The target was a TfoX/Sxy family protein from a Rhodospirillaceae bacterium, or possibly one domain of it.

Target sequence: MTPLGPVRAQAMFGGHGIFLEDLMLGLTLDDQLWLKADDLNRSLYCDAGSHCFVYRRMGKPVELGFWCVLPEIWADPHDLIAWAESAFAAAKRTKAGKR

Starting minibinder sequence: SEAAEERRAFRAALEAAGLDRLPPETIAEARREFEREYREVYRHLRRERRSPPTIAFALIAVLIALRILRRYQ

Modelled complex:
């Protein structure tokens, strides 16, 4: 069976949003990768010296809860898969808490 | 080039997800499934004016591998 939905990508925010089970867990823009984080997994990014994605809507900054994945992480498939799992978990938590 | 990118993506994702530890006939089945899903996403994105960057396909590949791996766990 297919308990998870298909993987999709969609143009948005000037780049591409990446979805699993219709939950956006990733964003690619300007040769950078951003993954979903919340209070439970944000330390992963803070410890790495990362930063949050800020999108400007009508000139006002909007934080979408996506954090930059450093190149050494997304370049290594073992690291990328672990961080993607963490991002999917954060996306599911956010949906459940309506964050 | 598309086929070469697909093969590299599958190999990397197979190793990262642990699918390379499966029996050979199971790996062949997983490979066909991965190729079908990856090609479908790739074809969809190529309809856009510009291809998404390699980073997007790296993430897409590992997500497809994760979905397939759950079937064998």
């Amino acid at each position: 069976m297919t308990p998870l939905g298909p993987v999709r990508a969609q143009a948005m925010f000037g780049g591409h949003g990446i979805f699993l089970e219709d939950l956006m867990l990733g964003l690619t823009l300007d040769d950078q990768l951003w993954l979903k984080a919340d209070d439970l997994n944000r330390s992963l990014y803070c410890d790495a010296g990362s930063h949050c994605f800020v999108y400007r809507r009508m000139g006002k900054p909007v934080e979408l809860g996506f954090w930059c994945v450093l190149p050494e992480i997304w370049a290594d498939p073992h690291d990328l898969i672990a961080w993607a799992e963490s991002a999917f978990a954060a996306a599911k938590r956010t949906k459940a808490g309506k964050r | 080039s598309e086929a070469a990118e697909e093969r590299r993506a599958f190999r990397a994702a197979l190793e990262a997800a642990g699918l390379d530890r499966l029996p050979p006939e199971t790996i062949a089945e997983a490979r066909r499934e991965f190729e079908r899903e990856y090609r479908e996403v790739y074809r969809h994105l190529r309809r856009e004016r510009r291809s998404p960057p390699t980073i997007a396909f790296a993430l897409i590949a590992v997500l497809i591998a994760l979905r397939i791996l759950r079937r064998y766990q």

Nothing was tested at the bench, so every structure and every effect on binding described here is a model's prediction.

The first variant carried the binder mutations E6K, E48Q and A58R. In the starting design, E6 in helix 1 had no steady contact with the target, loop residue E48 grazed target A11 and H16, and A58 in helix 3 only just reached target L80. The predicted effect was strongly positive, and this variant became the parent sequence. R58 lay against target W74 and hydrogen-bonded to the backbone of target A75, while K6 and Q48 made no lasting contacts. Binder H44 also gained packing against target A11 and H16 and a hydrogen bond to the latter, though binder A56 loosened from target T28. Arginine's long stem and polar tip plausibly suited an aromatic ring beside an exposed backbone, but the gain could not be assigned to one mutation.

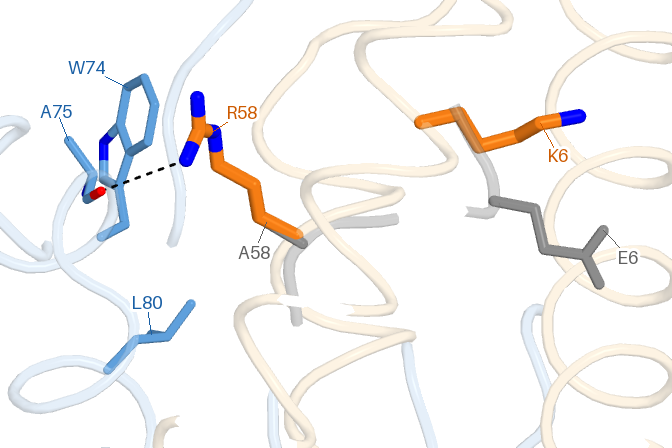
A58R and E6K with target W74, A75 and L80, showing old side chains in gray, new ones in orange and target residues in blue. These views use one predicted model apiece and draw its polar contacts as dashes; a bond that most other predictions lack is treated as absent in the text.

A17L enlarged a helix 1 alanine that lightly touched target I81. This variant was predicted to bind worse, and the parent sequence was kept. The leucine did pack against target I81, but binder H44 lost its hydrogen bond to target H16, and binder I55 and L63 lost contact with target T28 and I18, respectively. The added bulk may have nudged the binder away from contacts worth more than the new one.

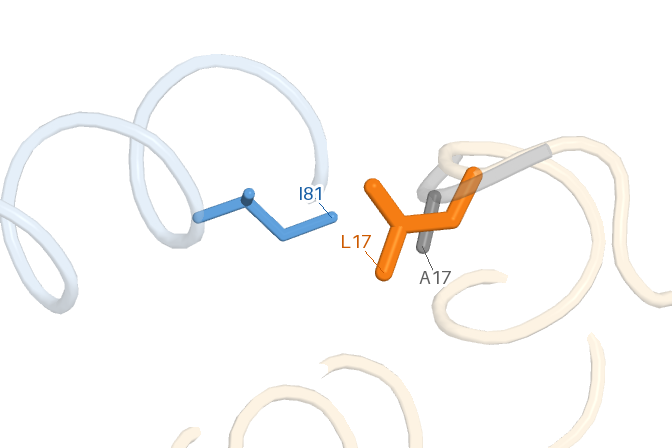
A17L beside target I81.

R36W, R50Q and I64T were made together. R36 in helix 2 had no regular partner on the target, loop residue R50 hydrogen-bonded to the backbone of target G14, and I64 in helix 3 rested on target V7. The calculation strongly disfavored the variant, which could not be placed reliably on the target and was dropped. Threonine would offer target V7 less hydrophobic surface, and glutamine might fall short of the backbone that arginine reached, but neither explanation was tested alone.

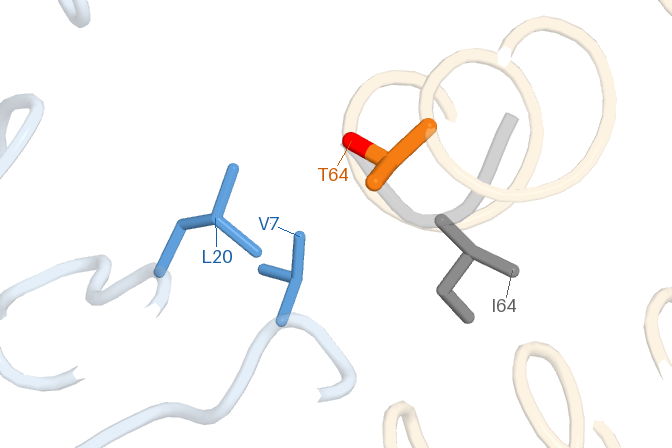
I64T with target V7 and L20.

Another variant combined Y42F and H44R in helix 2 with Q48E in the following loop. Of the old residues, only H44 engaged the target, packing against its A11 and H16 and hydrogen-bonding to the latter. The combination was expected to hurt binding badly and was not kept. In a shifted pose, R44 hydrogen-bonded to the backbone of target A9, and E48 to target H16. Binder E37 took over from binder E33 in bonding to the backbone of target V7, but lost its packing on target V7 and R8. The new hydrogen bonds apparently did not pay for the rearrangement, and this variant alone could not show which mutation was responsible.

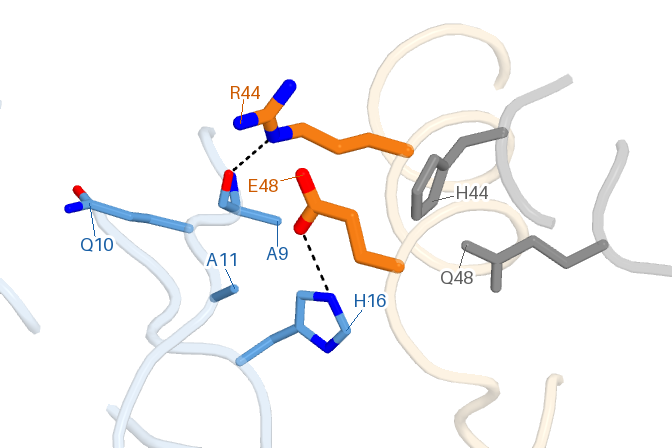
H44R and Q48E with target A9, Q10, A11 and H16, with the old binder laid onto the new pose.

R70N replaced a helix 3 arginine that leaned on target F88 and sat near the like charge of target K92. Predicted binding was essentially unchanged, so the parent sequence retained R70. The asparagine only brushed target F88, while binder A56 regained its packing on target T28. Relief of charge repulsion may have roughly offset the lost aromatic contact.

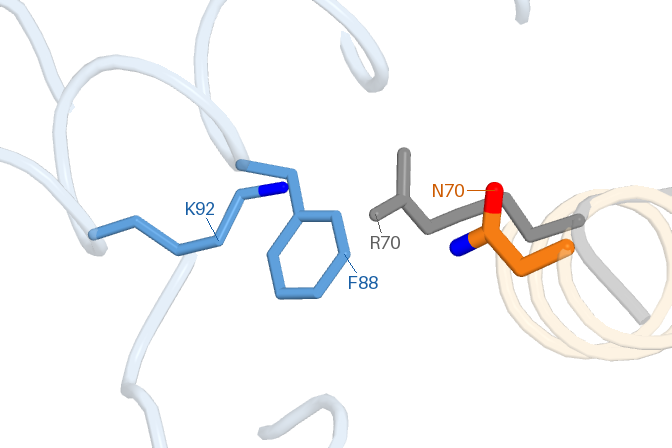
R70N with target F88 and K92.

The mutations E33M, P53R and L66Y altered separate parts of the interface. E33 in helix 2 had hydrogen-bonded to the backbone of target V7, loop residue P53 had met target D31, and L66 in helix 3 had packed against target L20, A84 and E85. The predicted effect was large and negative, and the variant was discarded without a dependable pose. Methionine could not reproduce glutamate's hydrogen bonding, removing proline may have loosened the loop, and tyrosine may have been too large for the leucine's site.

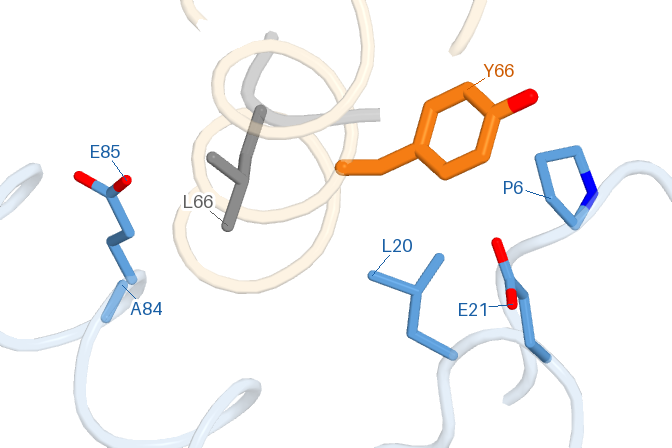
L66Y with target P6, L20, E21, A84 and E85.

I55V, R58L and L63D all fell in helix 3. I55 had contacted target T28, D31, Q32, L33 and W74; R58 had engaged target W74 and A75; and L63 had sat among target V7, I18 and L25. This variant was predicted to bind far worse and was rejected. No convincing complex emerged. The cost of burying aspartate among hydrophobic side chains was a likely contributor, although the variant also shortened residue 55 and removed the hydrogen-bonding group at 58.

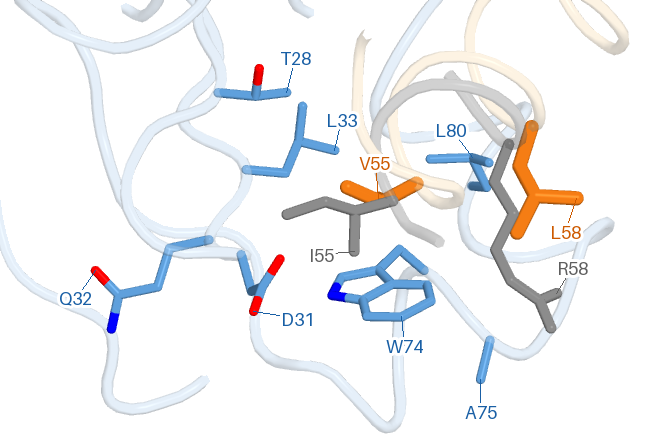
I55V and R58L with target T28, D31, Q32, L33, W74, A75 and L80.

E33L, R58Q and L59Y came next. E33 and R58 had bonded to the target backbone at V7 and A75, respectively, with R58 also lying on target W74, while L59 in helix 3 had nestled against target I18 and L35. The set was heavily disfavored by the calculation, leaving the parent sequence in place. The pose was too uncertain to read new contacts from. Both backbone bonds were at risk, and tyrosine's ring and hydroxyl may have fitted poorly into an aliphatic patch.

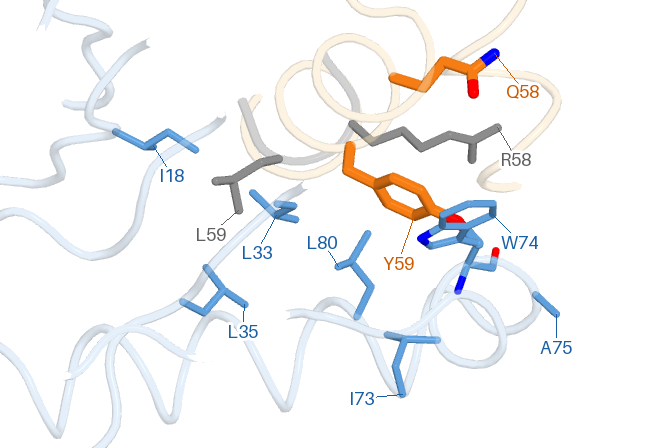
L59Y and R58Q with target residues including I18, L35, W74 and A75.

A17G removed the helix 1 methyl group that grazed target I81. The mutation was expected to hurt binding severely and was not adopted. The model found no trustworthy placement for the binder, which the loss of so slight a contact did not explain. Glycine may instead have destabilized the helix. Together with A17L, this suggested that the position suited a small residue with a strong helical preference.

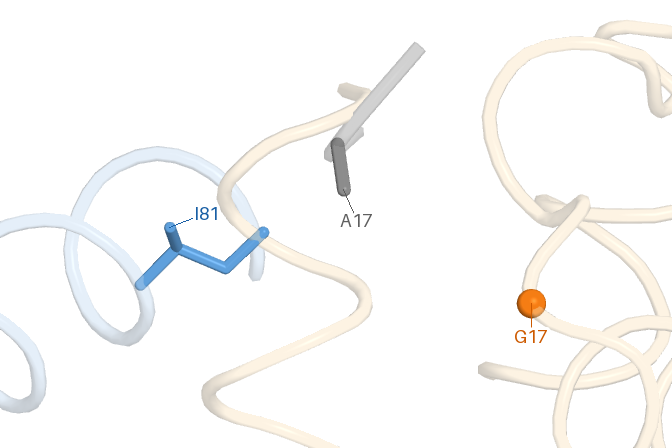
A17G near target I81, with the variant laid onto the earlier design's pose.

I55T, A56L and R58K changed the beginning of helix 3. I55 had packed against target T28, D31, Q32, L33 and W74, A56 had skimmed target T28, and R58 had held target W74 and A75. The variant was predicted to bind worse and was set aside. T55 kept all of isoleucine's partners except target T28, which L56 now contacted along with target I18. K58 stayed on target W74 but made no bond to target A75. Binder R70 gained a salt bridge to target E21, while binder H44 lost its hydrogen bond to target H16. The lost bonds and the more polar residue at 55 may have outweighed the additions.

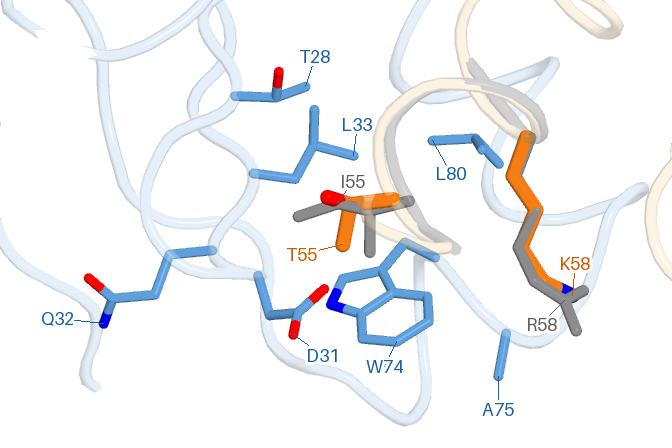
I55T and R58K with target T28, D31, Q32, L33, W74, A75 and L80.

H44R was then made alone, replacing the helix 2 histidine that packed against target A11 and H16 and hydrogen-bonded to the latter. The calculation strongly favored it, and it became the new parent sequence. R44 itself had no steady target contact, but the pose shifted. Binder A12 now met target H78, binder L45 met target A9, and the backbone of binder R50 hydrogen-bonded to target H16. Binder A16 left target P77 and H78, and binder E33 lost its bond to target V7. The benefit probably came from this reseating, though the contacts did not show why. In hindsight, the earlier loss with H44R depended on the accompanying Y42F, Q48E or both.

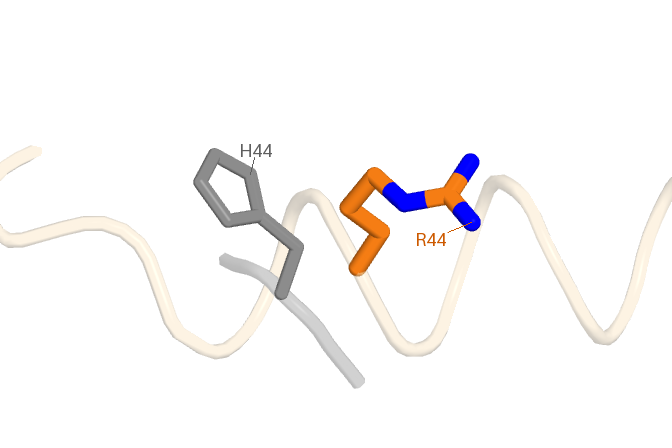
H44R with the old binder laid onto the new pose and no target residue near enough to draw.

In the new parent sequence, L63Y replaced a helix 3 leucine seated against target V7 and L25. Its predicted effect was sharply negative, and leucine was retained. No well-defined binding pose remained. As a single mutation, it pointed directly at position 63, where the hydrophobic site probably could not accommodate a large ring with a polar tip.

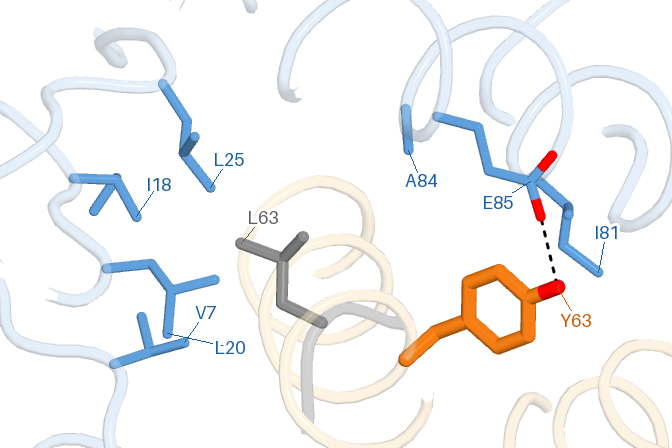
L63Y with target V7, I18, L20, L25, I81, A84 and E85.

Q48R was combined with L63E and L66P. Loop residue Q48 had made glancing contact with target A9 and H16, L63 had rested on target V7 and L25, and L66 on target I81 and E85. Much worse binding was predicted, and the mutations were not carried forward. The binder adopted a different pose, with E63 against target V7, P66 against target L4 and R48 without a steady partner. A charge in the hydrophobic face and a proline within helix 3 were both plausible causes.

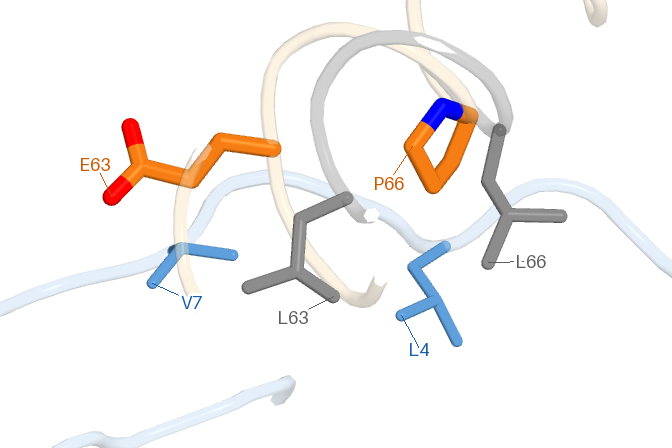
L63E and L66P with target L4 and V7, with the old binder laid onto the new pose.

R58A, L63M and L66F ran along the binding face of helix 3. The old residues had contacted target W74 and A75, target V7 and L25, and target I81 and E85, respectively. Together the mutations were expected to hurt binding greatly, so the parent sequence stood. The model could not settle on a complex. Keeping 63 and 66 hydrophobic was not enough here, perhaps because their shapes changed or because alanine gave up the arginine's contacts.

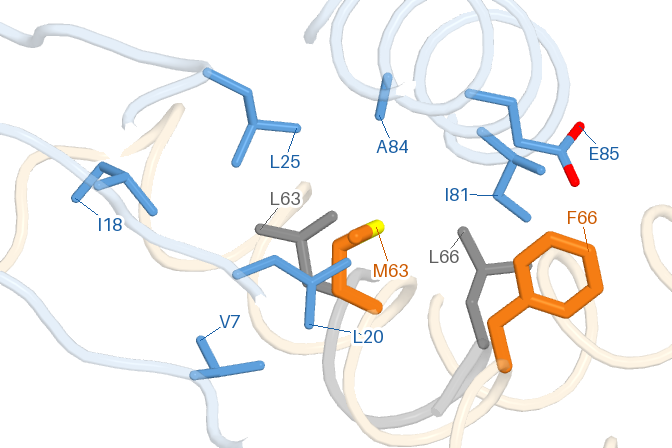
L66F and L63M with target residues including V7, L25, I81 and E85, with the variant laid onto the earlier design's pose.

A further variant introduced R50L, R58F and L63V. R50 had bonded through its backbone to target H16, R58 had engaged target W74 and A75, and L63 had touched target V7 and L25. It was disfavored by a wide margin in the calculation and was dropped, with no credible pose to inspect. Phenylalanine could not supply arginine's hydrogen bond, and valine may have underfilled the site at 63, but the loop mutation could also have been responsible.

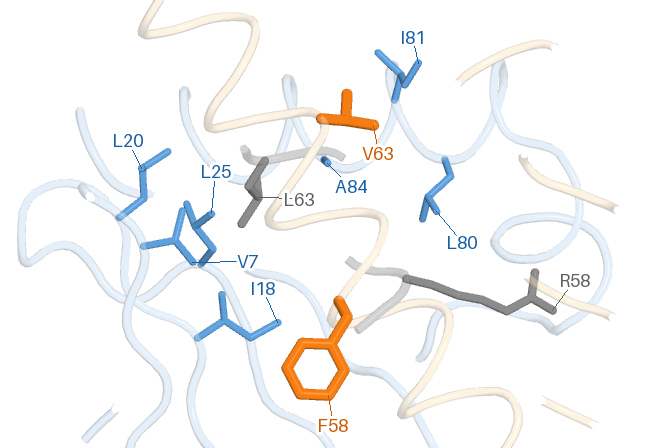
L63V and R58F with target V7, I18, L20, L25, L80, I81 and A84.

R50Y changed only the loop arginine whose backbone bonded to target H16. The variant was predicted to bind much worse and was not kept. Its position on the target was unresolved. Since tyrosine has the same backbone groups, the contact alone did not explain the result; the side chain may have influenced the loop's shape.

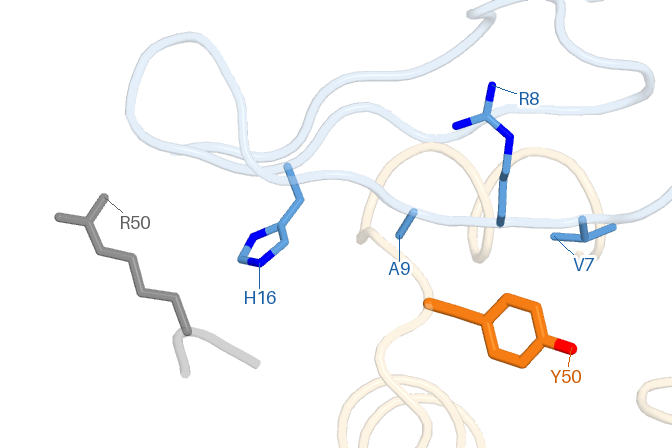
R50Y with target V7, R8, A9 and H16, with the variant laid onto the earlier design's pose.

Q48I put a branched hydrophobic residue in the same loop, where glutamine had brushed target A9 and H16. The predicted effect was about neutral, and Q48 stayed in the parent sequence. Isoleucine made only marginal contact with target H16, suggesting that neither side chain contributed much at this edge of the interface.

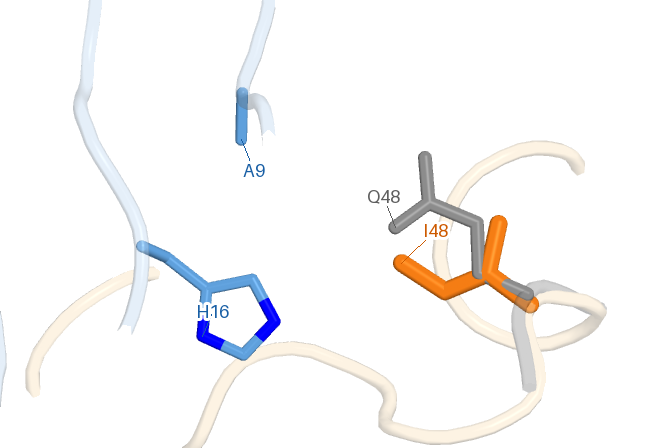
Q48I with target A9 and H16.

R58Y, L59F and L66F placed aromatic rings along helix 3. R58 had contacted target W74 and A75, L59 target I18 and L35, and L66 target I81 and E85. The predicted effect was strongly negative, and the variant was rejected. Y58 merely grazed target W74, P77 and L80, without the backbone bond. F59 kept leucine's partners and added target G26, L33 and L80, while F66 lay against target L20, E85 and F88. Binder I55 also picked up target D31, and binder R67 target L20. Broader contact apparently did not mean a better fit, possibly because the rings disturbed the seating of the helix or could not replace the arginine's interactions.

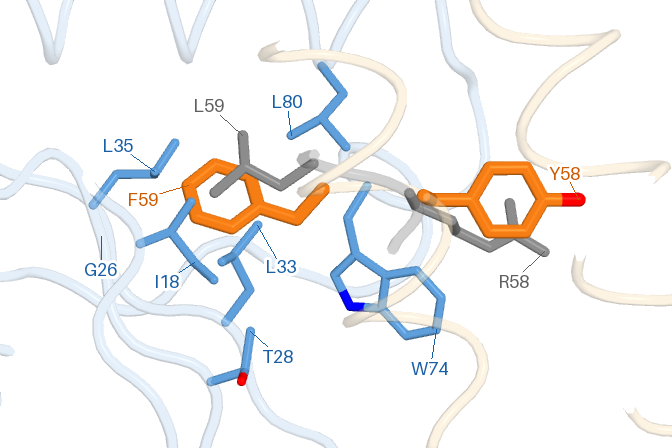
L59F and R58Y with target I18, G26, T28, L33, L35, W74 and L80.

The best design overall carried E6K, H44R, E48Q and A58R. It had a confidently modelled interface and was predicted to bind far better than the starting design.

Final sequence: SEAAEKRRAFRAALEAAGLDRLPPETIAEARREFEREYREVYRRLRRQRRSPPTIAFRLIAVLIALRILRRYQ

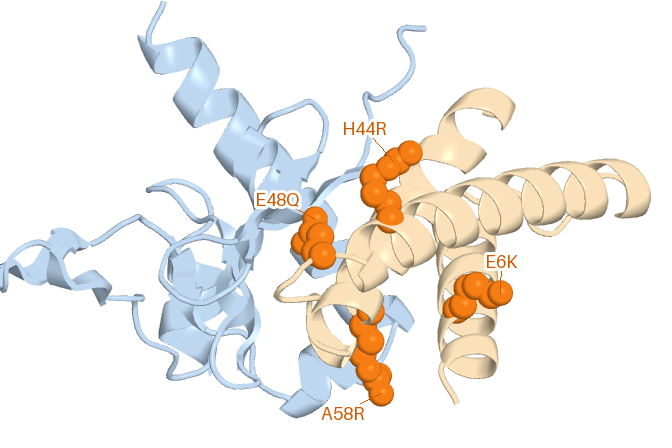
The whole final complex, with the target in pale blue, the binder in pale orange and side chains that differ from the start as orange spheres.

For this target, the predictions favored an aliphatic face on binder helix 3. I55 sat against target T28, Q32, L33 and W74; L59 against target I18 and L35; L63 against target V7 and L25; and L66 against target I81 and E85. Binder A56, I60, V62 and I64 filled out that face. Arginines flanked it, with R58 lying on target W74 and bonding to the backbone of target A75, and R67 bonding to the backbone of target L4 and G5. Every variant that replaced R58 was predicted to bind worse, though all carried other mutations too.

Outside that helix, binder A12 and E15 engaged target H78, while binder P52 and the backbone of R50 engaged target H16. Single mutations in the binder favored alanine over leucine or glycine at 17, arginine over tyrosine at 50, and arginine over histidine at 44, while Q48I and R70N made little difference. The predictions argued against tyrosine at 63 and, less certainly because the mutations came in groups, against acidic residues at 63, aromatic rings at 58, 59 or 66, threonine at 55 or 64, and proline within helix 3.